# Side-chain swaps in a nanobody modelled against a Clostridium TIGR04540 family protein

The target was a TIGR04540 family protein from Clostridium.

Target sequence: MQKNDIRLYYKNQLELGYALRDYIDAYFQNKVQDAELEEKIFSVIEANKSKFYKGDEIAQKPKQILGKARLDILNSIISKNSKGGEK

Starting nanobody, numbered sequentially along the chain: QLQLQESGPGLVKPSETLSLTCTVSGGSTSNPLRAWGWIRQPPGKGLEWIGHIFASGSADYNPSLENRVTISVDTSKNQFSLKLSSVTAADTAVYYCARAGGFYDDGTYFDYRGQGTLVTVSS

Backbone model:
């Protein structure tokens, strides 16, 4: 099993959404550690901002794919890393 | 090792509120990346997802129960709780607290759970 089976760039919102969903699911299956999830998710979101966001809000297609529970995780990661994480 | 233990009254009268607490050891309810939740199994029936909660207080509930259910987390005690109001005999079940292990479109999959506690709704 490849632990880092998430790319940095995705060509559209659907592929981005599916990749984030699958990586978060792998974390819940204990295939990914906490620190790795935080690092990789944040990096992928930053690299694909124009697809992930519409203005200040998460775009509709990634939202629909991820669902509320996975979005709760993503928002926690974004908030921690945008504020410097350790404050 | 991660352990979850349910506690609370085993007998609840009809129309009252069922209240249970789960104590977590070997893990942390303050971890914002993990969700904690409740499932139940009525006698002779399958498991039913009740809901889950994150450390942030963000929760999701089974739509069939959402008007009667509240899940709360107390990170200072490393506990989370269930309140189910206006109970009837149909709410008699073994209740399990659990850690989320994944998400369905209409629920939550759990990978670790407690031993379960029987709650009987009876006059």

All structures and binding outcomes described here were predicted by computation, and none was measured.

## P32->S/A55->L

In the P32->S/A55->L variant, the binder's predicted hold on the target was far weaker than that of the starting design. Binder P32, in CDR1, had only grazed target S76, and A55, in CDR2, had made no lasting contact. The variant could not be placed reliably on the target, a failure that such sparse contacts did not explain. The starting design remained the incumbent, the best design so far.

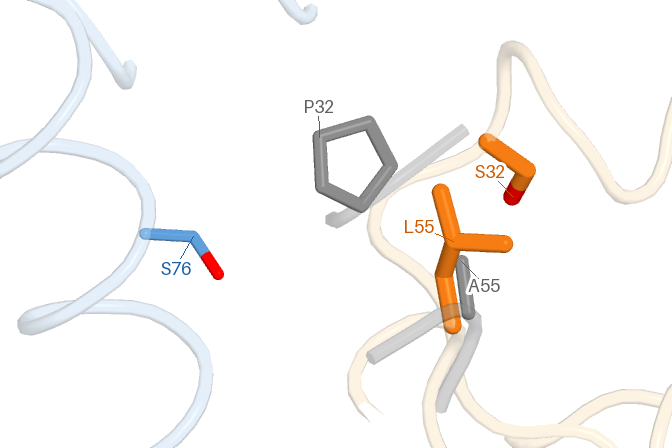
P32->S/A55->L laid onto the starting pose near target S76, with old side chains in gray, new ones in orange and target residues in blue. Here and below, any dashes link polar atoms that lie close in one sampled model; only those that persist from model to model count as bonds in the text.

## L33->I/D60->E/R99->K

With L33->I/D60->E/R99->K, predicted affinity was greatly diminished relative to the incumbent. Binder L33, in CDR1, had nestled among target Y27, D34, L37, E38 and I77. Binder D60, in CDR2, had formed a salt bridge with target K68, while R99, in CDR3, had brushed target N30. Each swap preserved chemical class, yet no dependable complex emerged. Side-chain branching or reach may have mattered, although the three effects could not be separated.

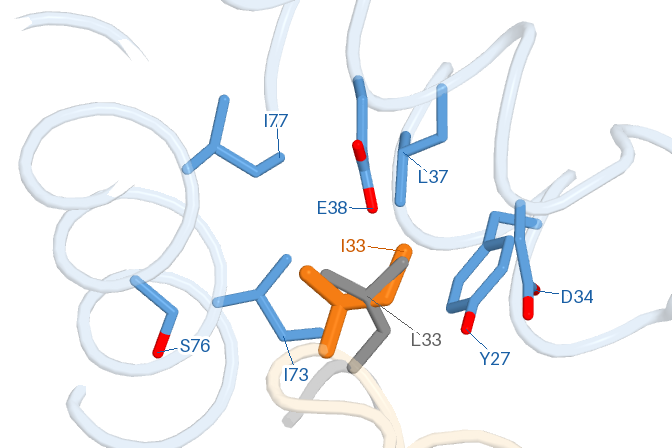
L33->I among target Y27, D34, L37, E38, I73, S76 and I77.

## L33->F/A35->P/A55->L

The L33->F/A35->P/A55->L variant, modelled in complex with the target, was seemingly a stronger binder. Binder F33 kept the leucine's contacts with target Y27, L37, E38 and I77, and exchanged target D34 for I73. Nearby in CDR1, P35 rested against target F28, which the alanine had scarcely reached, while L55 found no steady partner.

Binder R34 gave up its contacts with target Y27 and N30 to lie against target F28, and binder F103 gained target I73. Fuller coverage of this hydrophobic helical surface plausibly accounted for the gain, though no single swap could be credited. All three were carried forward in the new incumbent.

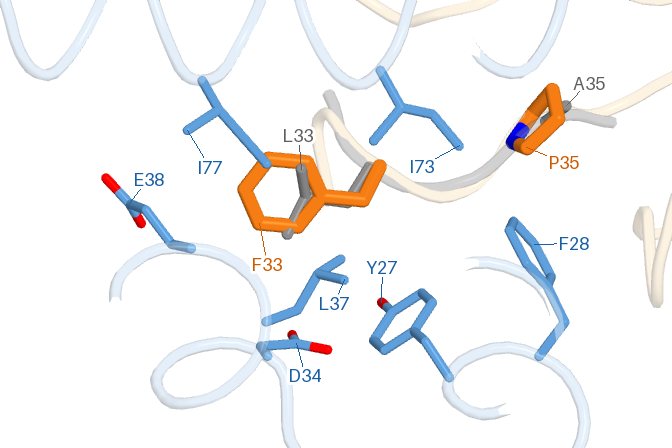
L33->F and A35->P with target Y27, F28, D34, L37, E38, I73 and I77.

## N31->L/G101->R/Y109->L

Against the incumbent, N31->L/G101->R/Y109->L was predicted to leave the nanobody a much poorer binder. Its N31, in CDR1, had hydrogen-bonded to target Y27 and D34, which a leucine side chain cannot do. In CDR3, G101 had lightly touched target F28, and Y109 had lacked a stable contact. The loss of the hydrogen bonds may have contributed, but the variant's placement was too uncertain to show this.

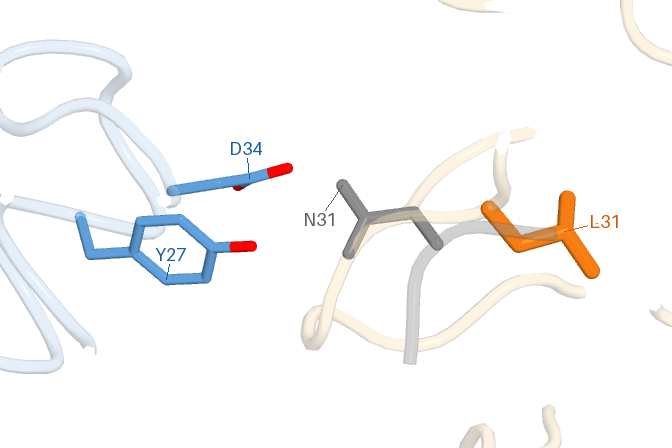
N31->L beside target Y27 and D34.

## T29->S/N31->L/D105->S

T29->S/N31->L/D105->S appeared to impair binding in the model. Binder L31 made no steady contact where the asparagine had bonded to target Y27 and D34. Positions 29 in CDR1 and 105 in CDR3 engaged the target neither before nor after.

Binder F33 gained backbone hydrogen bonds to target Y27 and D34 and leaned on the latter, but left target L37. Binder R34 and P35 both came away from target F28. This suggested that N31 had helped to position CDR1 in this incumbent, which was retained.

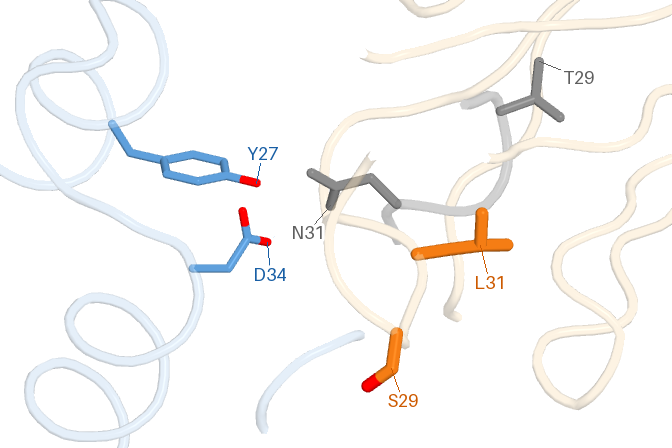
N31->L and T29->S, shown with target Y27 and D34.

## R34->K/P35->A/Y104->S

The R34->K/P35->A/Y104->S variant's predicted affinity decreased sharply, and no credible bound arrangement was found. Binder R34 and P35 had both lain against target F28, whereas Y104, in CDR3, had held no steady contact. Lysine keeps arginine's charge but lacks its flat guanidinium group, and alanine lacks proline's constraining ring, so the cover over target F28 may have suffered twice.

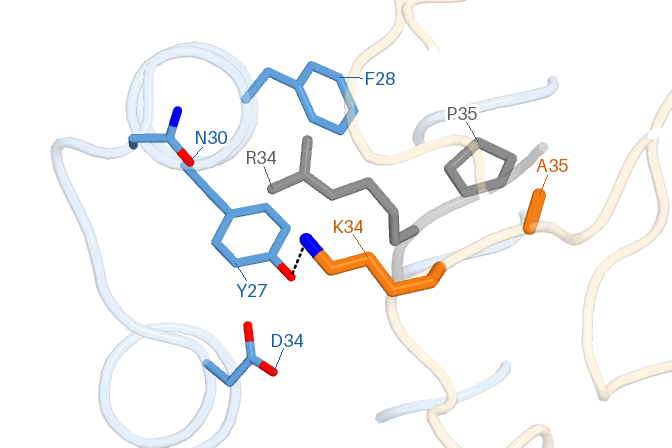
R34->K and P35->A near target Y27, F28, N30 and D34.

## P35->A/L55->Y/Y104->S

In the P35->A/L55->Y/Y104->S variant, the binder's modelled hold on the target was weaker. A35 lost the proline's contact with target F28, and positions 55 and 104 remained unengaged. Binder R34 shifted from target F28 back to Y27 and N30, and binder F103 lost target I73. This partly reversed the rearrangement that had accompanied the proline's arrival, suggesting that P35 supported it, although the other swaps could also have contributed.

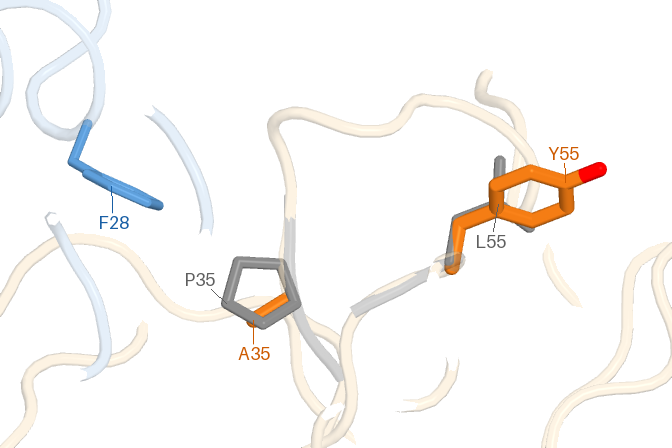
P35->A and L55->Y, shown with target F28.

## N31->H/F54->L/G101->I

With N31->H/F54->L/G101->I, computed affinity fell far below the incumbent's. Binder F54, in CDR2, had spanned A69, D72 and I73 on a target helix, a surface that the smaller leucine might cover less well. The other swaps altered the hydrogen-bond partner of target Y27 and D34 and put a branched side chain near target F28. Without a trustworthy pose, the loss could not be apportioned.

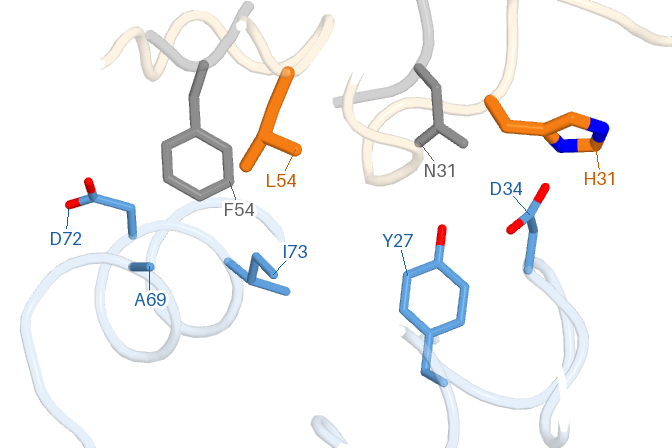
F54->L and N31->H with target Y27, D34, A69, D72 and I73.

## F33->P/H52->W/F103->Y

Modelled with the target, the F33->P/H52->W/F103->Y variant was seemingly a far weaker binder and had no well-defined position. Proline removed the aromatic ring that had contacted target Y27, L37, E38, I73 and I77. Tryptophan added bulk in CDR2, where H52 had skimmed target A69. Tyrosine put a hydroxyl on the CDR3 ring that had lain against target F28, A69, R70 and I73. Any of these could have disturbed a largely nonpolar fit.

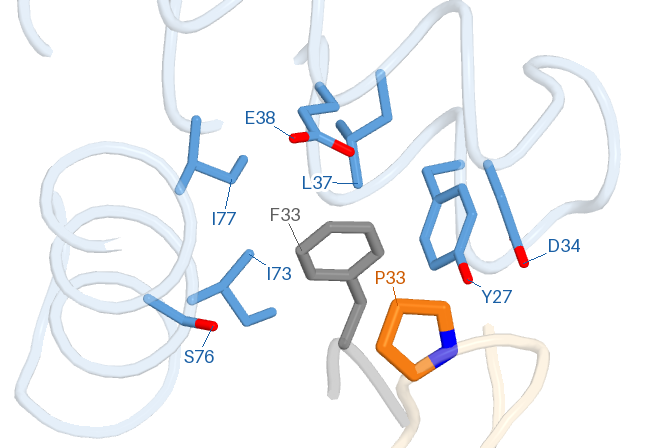
F33->P laid onto the incumbent's pose among target Y27, D34, L37, E38, I73, S76 and I77.

## G101->R/D106->G

Against the incumbent, G101->R/D106->G was predicted to yield a poorer binder. Both swaps lay in CDR3. R101 only grazed target F28, as the glycine had, and position 106 had no regular partner in either form. The loop became more positively charged without gaining an interaction, and the contacts offered no explanation for the decline.

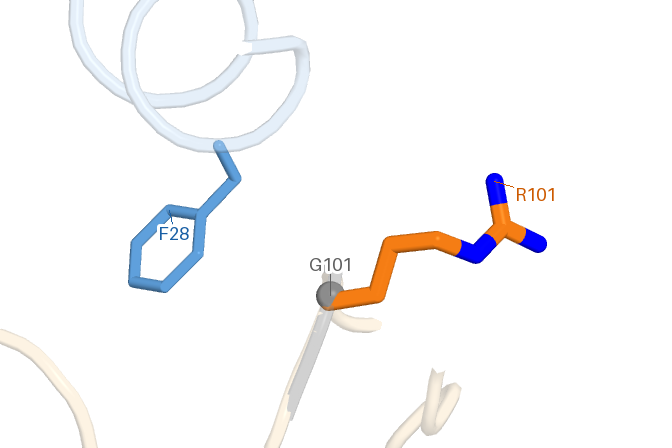
G101->R beside target F28.

## F33->M/R34->M/D60->Q

F33->M/R34->M/D60->Q appeared to impair predicted binding severely, leaving no reliable complex. Flexible methionines replaced the binder's F33 ring and the arginine that had rested on target F28. Glutamine removed the binder's negative charge near target D72, but also the salt bridge with target K68. Any relief from that repulsion was presumably outweighed by the lost ion pair or altered CDR1 packing.

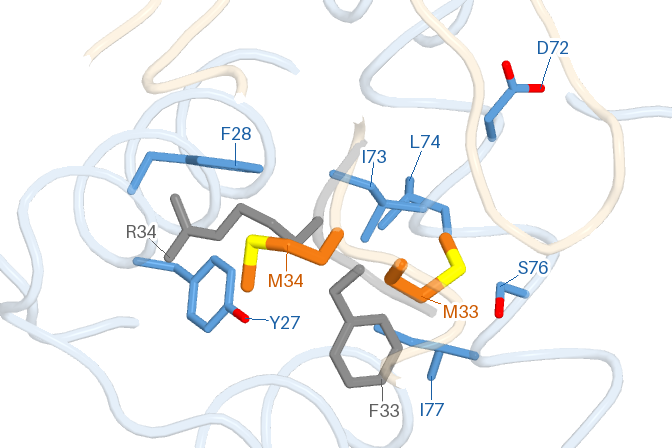
F33->M and R34->M laid onto the incumbent's pose, with target Y27, F28, D72, I73, L74, S76 and I77.

## T29->S/G101->R

The T29->S/G101->R variant's computed affinity decreased greatly, and its binding geometry was unresolved. Binder T29 had made no persistent contact, and G101 had barely reached target F28, so lost contacts did not account for the fall. Replacing glycine can restrict a loop's backbone, and such an effect, if present here, could have depended on the surrounding residues.

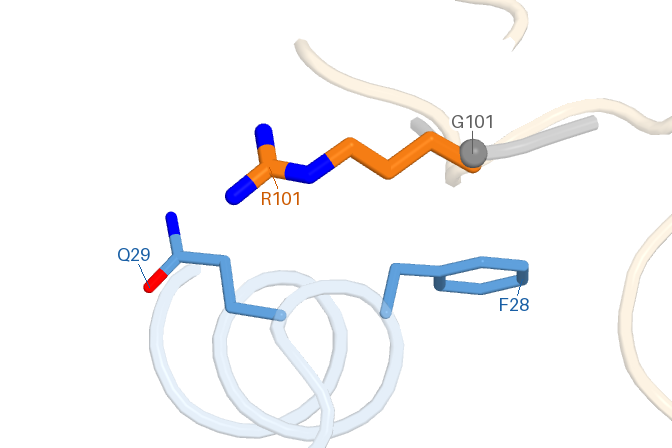
G101->R laid onto the incumbent's pose near target F28 and Q29.

## G101->Y/G102->F/F103->L

In the G101->Y/G102->F/F103->L variant, the binder's expected hold on the target was much weaker. Two CDR3 glycines at the edge of target F28 became large aromatic residues, while leucine replaced the ring that had bridged target F28, A69, R70 and I73. Crowding and reduced packing were both plausible causes, but the model gave no firm pose in which to examine them.

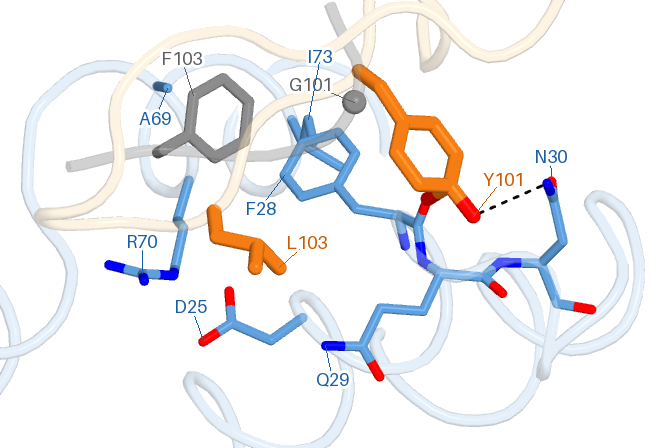
F103->L and G101->Y with target D25, F28, Q29, N30, A69, R70 and I73.

## N31->L/A100->V/Y109->L

With N31->L/A100->V/Y109->L, predicted affinity was much diminished versus the incumbent. Binder L31 merely brushed target D34, in place of hydrogen bonds to target Y27 and D34. In CDR3, V100 stayed at the margin of target F28, and position 109 remained unengaged.

Binder R34 gained a hydrogen bond to target N30, but CDR2 loosened: F54 lost target A69, and both S58 and the backbone of A59 lost hydrogen bonds to target K68. Since that loop carried none of the swaps, the binder may have shifted as a whole.

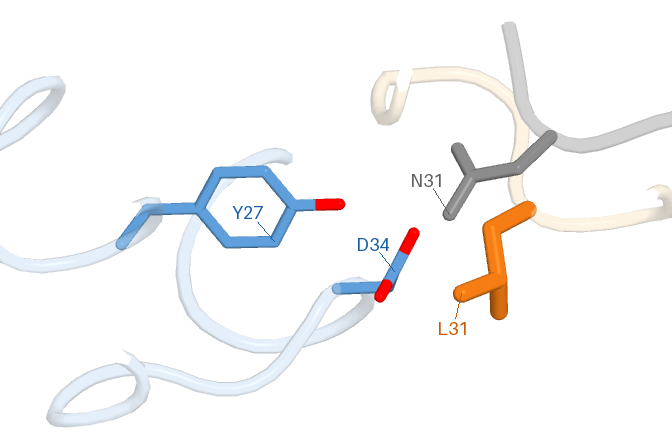
N31->L, shown with target Y27 and D34.

## T29->S/L55->Y/Y104->S

The T29->S/L55->Y/Y104->S variant, modelled with the target, was seemingly a much weaker binder and could not be positioned with confidence. None of the three replaced residues, one in each CDR, had been in steady contact with the target. The contacts therefore left this result unexplained.

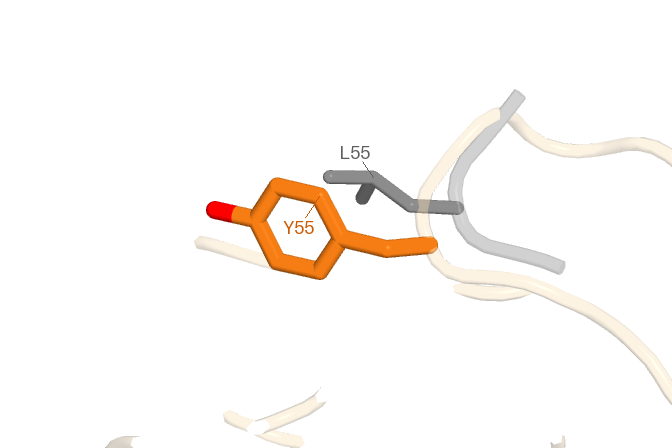
L55->Y laid onto the incumbent's pose, with no target residue close enough to be drawn.

## F33->G/R34->N

Against the incumbent, F33->G/R34->N was predicted to make a far poorer binder. Glycine removed the entire side chain that had sat among target Y27, L37, E38, I73 and I77, and asparagine shortened and neutralised the one resting on target F28. No convincing complex remained, consistent with these adjacent CDR1 residues acting as an anchor.

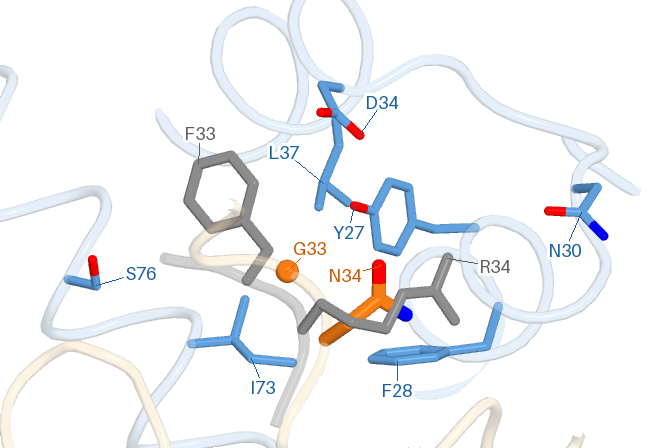
F33->G/R34->N laid onto the incumbent's pose, with target Y27, F28, N30, D34, L37, I73 and S76.

## P32->S/A100->I/G101->R

P32->S/A100->I/G101->R appeared to improve binding in the model. Binder S32 formed a hydrogen bond to target D34, where the proline had only grazed target S76, and binder N31 relinquished its own bond to that aspartate. Binder F33 left target Y27 and L37, settled against target D34 and S76, and bonded through its backbone to the same aspartate.

In CDR3, R101 hydrogen-bonded to the backbone of target F28 and lay along target N30, while I100 lost the alanine's marginal contact. P32->S and G101->R had previously appeared only in losing combinations, so their value seemed to depend on context. I100 may have reshaped the loop to present the arginine, but no variant isolated that effect. All three swaps passed into the new incumbent.

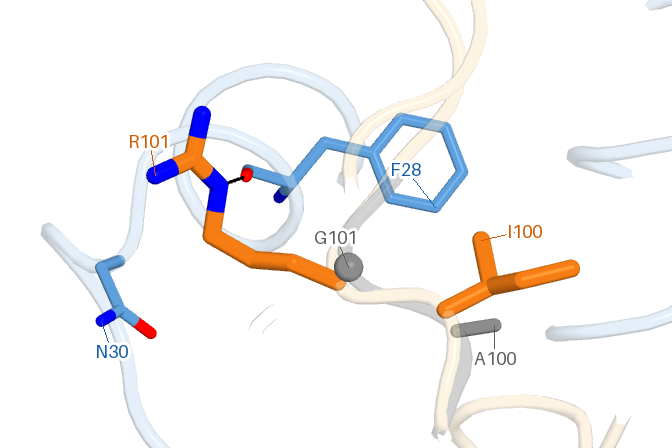
G101->R and A100->I near target F28 and N30, with the old binder laid onto the new pose.

## N31->L/D106->G

The N31->L/D106->G variant's predicted affinity for the target increased. Binder N31 had by now kept only a glancing contact with target D34, and neither L31 nor G106 engaged the target steadily. Elsewhere, binder R34 gained hydrogen bonds to target Q33 and the backbone of target V32, while binder Y104 lost one to the backbone of target F28.

Earlier variants containing N31->L had sacrificed hydrogen bonds. With binder S32 now serving target D34, the asparagine had probably become dispensable. The gain itself seemed indirect and could not be assigned to either swap, and both were carried forward.

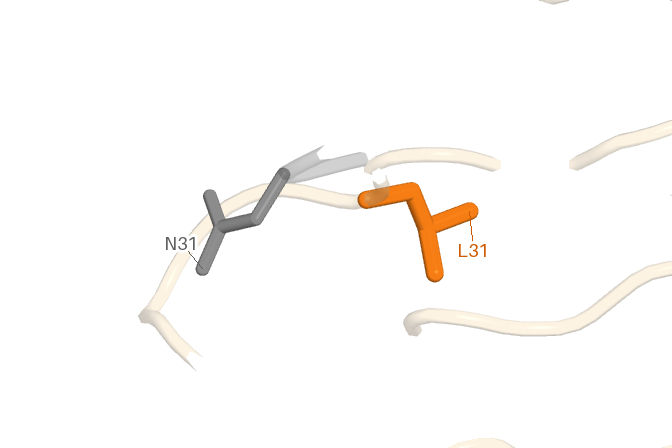
N31->L, with no target residue near enough to be drawn.

## F33->R/Y104->L

In the F33->R/Y104->L variant, the binder's predicted hold on the target was far weaker. Binder F33 had been surrounded by target D34, E38, S76, I77 and K80, and binder Y104 had rested against target Q29. Although the site around the phenylalanine included two acids, arginine may have been a poor match for the target's nonpolar I77 and positive K80. The pose was too uncertain to test this or to exclude a cost at position 104, and the incumbent stood.

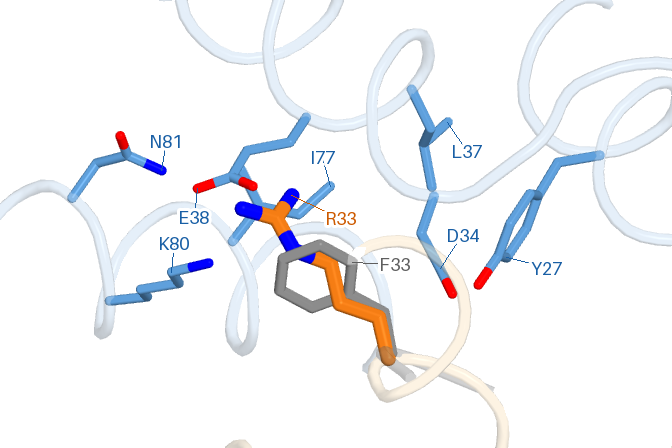
F33->R laid onto the incumbent's pose among target Y27, D34, L37, E38, I77, K80 and N81.

## The design carrying N31->L/P32->S/L33->F/A35->P/A55->L/A100->I/G101->R/D106->G

The best design overall combined the swaps of the three accepted variants. It was predicted to bind far better than the starting nanobody, and its interface was modelled with confidence.

Final sequence: QLQLQESGPGLVKPSETLSLTCTVSGGSTSLSFRPWGWIRQPPGKGLEWIGHIFLSGSADYNPSLENRVTISVDTSKNQFSLKLSSVTAADTAVYYCARIRGFYDGGTYFDYRGQGTLVTVSS

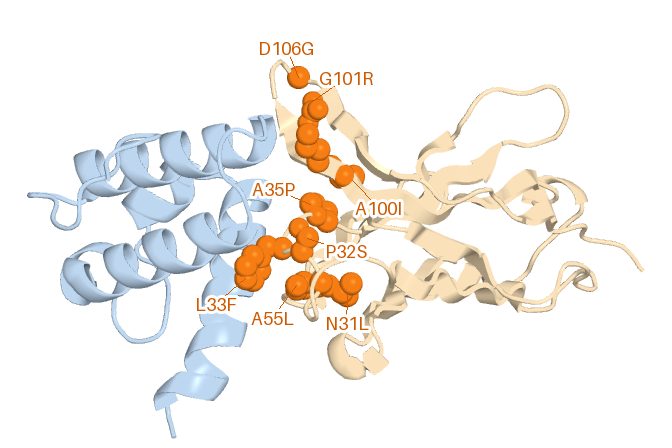
The whole final complex, with the target in pale blue, the binder in pale orange and the side chains that differ from the start as orange spheres.

In CDR1, the predictions favored a small hydrogen-bonding residue followed by an aromatic anchor and an arginine. Binder S32 bonded to target Y27 and D34, and binder F33 lay among target D34, E38, S76, I77 and K80. Binder R34 formed a hydrogen-bond network with target Y27, N30, V32 and Q33. Proline seemed preferable to alanine at position 35, although its early contact with target F28 was not a feature of the final interface.

In CDR2, the favored arrangement kept aromatic F54 against target A69, D72 and I73, with polar residues around it. Binder S58 bonded to target K68 and D72, and acidic D60 paired with that lysine despite the neighbouring like charge. The backbone at binder positions 55 and 56 bonded to target S76. In CDR3, broad or long side chains supplied the packing: F103 on target F28 and A69, Y104 on target Q29, and R101 on target N30. That arginine was favored only in the company of S32 and I100.

The predictions disfavored variants that replaced the binder's F33, R34, F54, D60 or F103, even with similar residues, and those that removed N31 before a neighbour had taken over its hydrogen bonding. Because every variant carried several swaps, these preferences applied to combinations. Taken together, they favored a binder that laid aromatic rings on the target's helices and kept polar partners for target Y27, D34 and K68.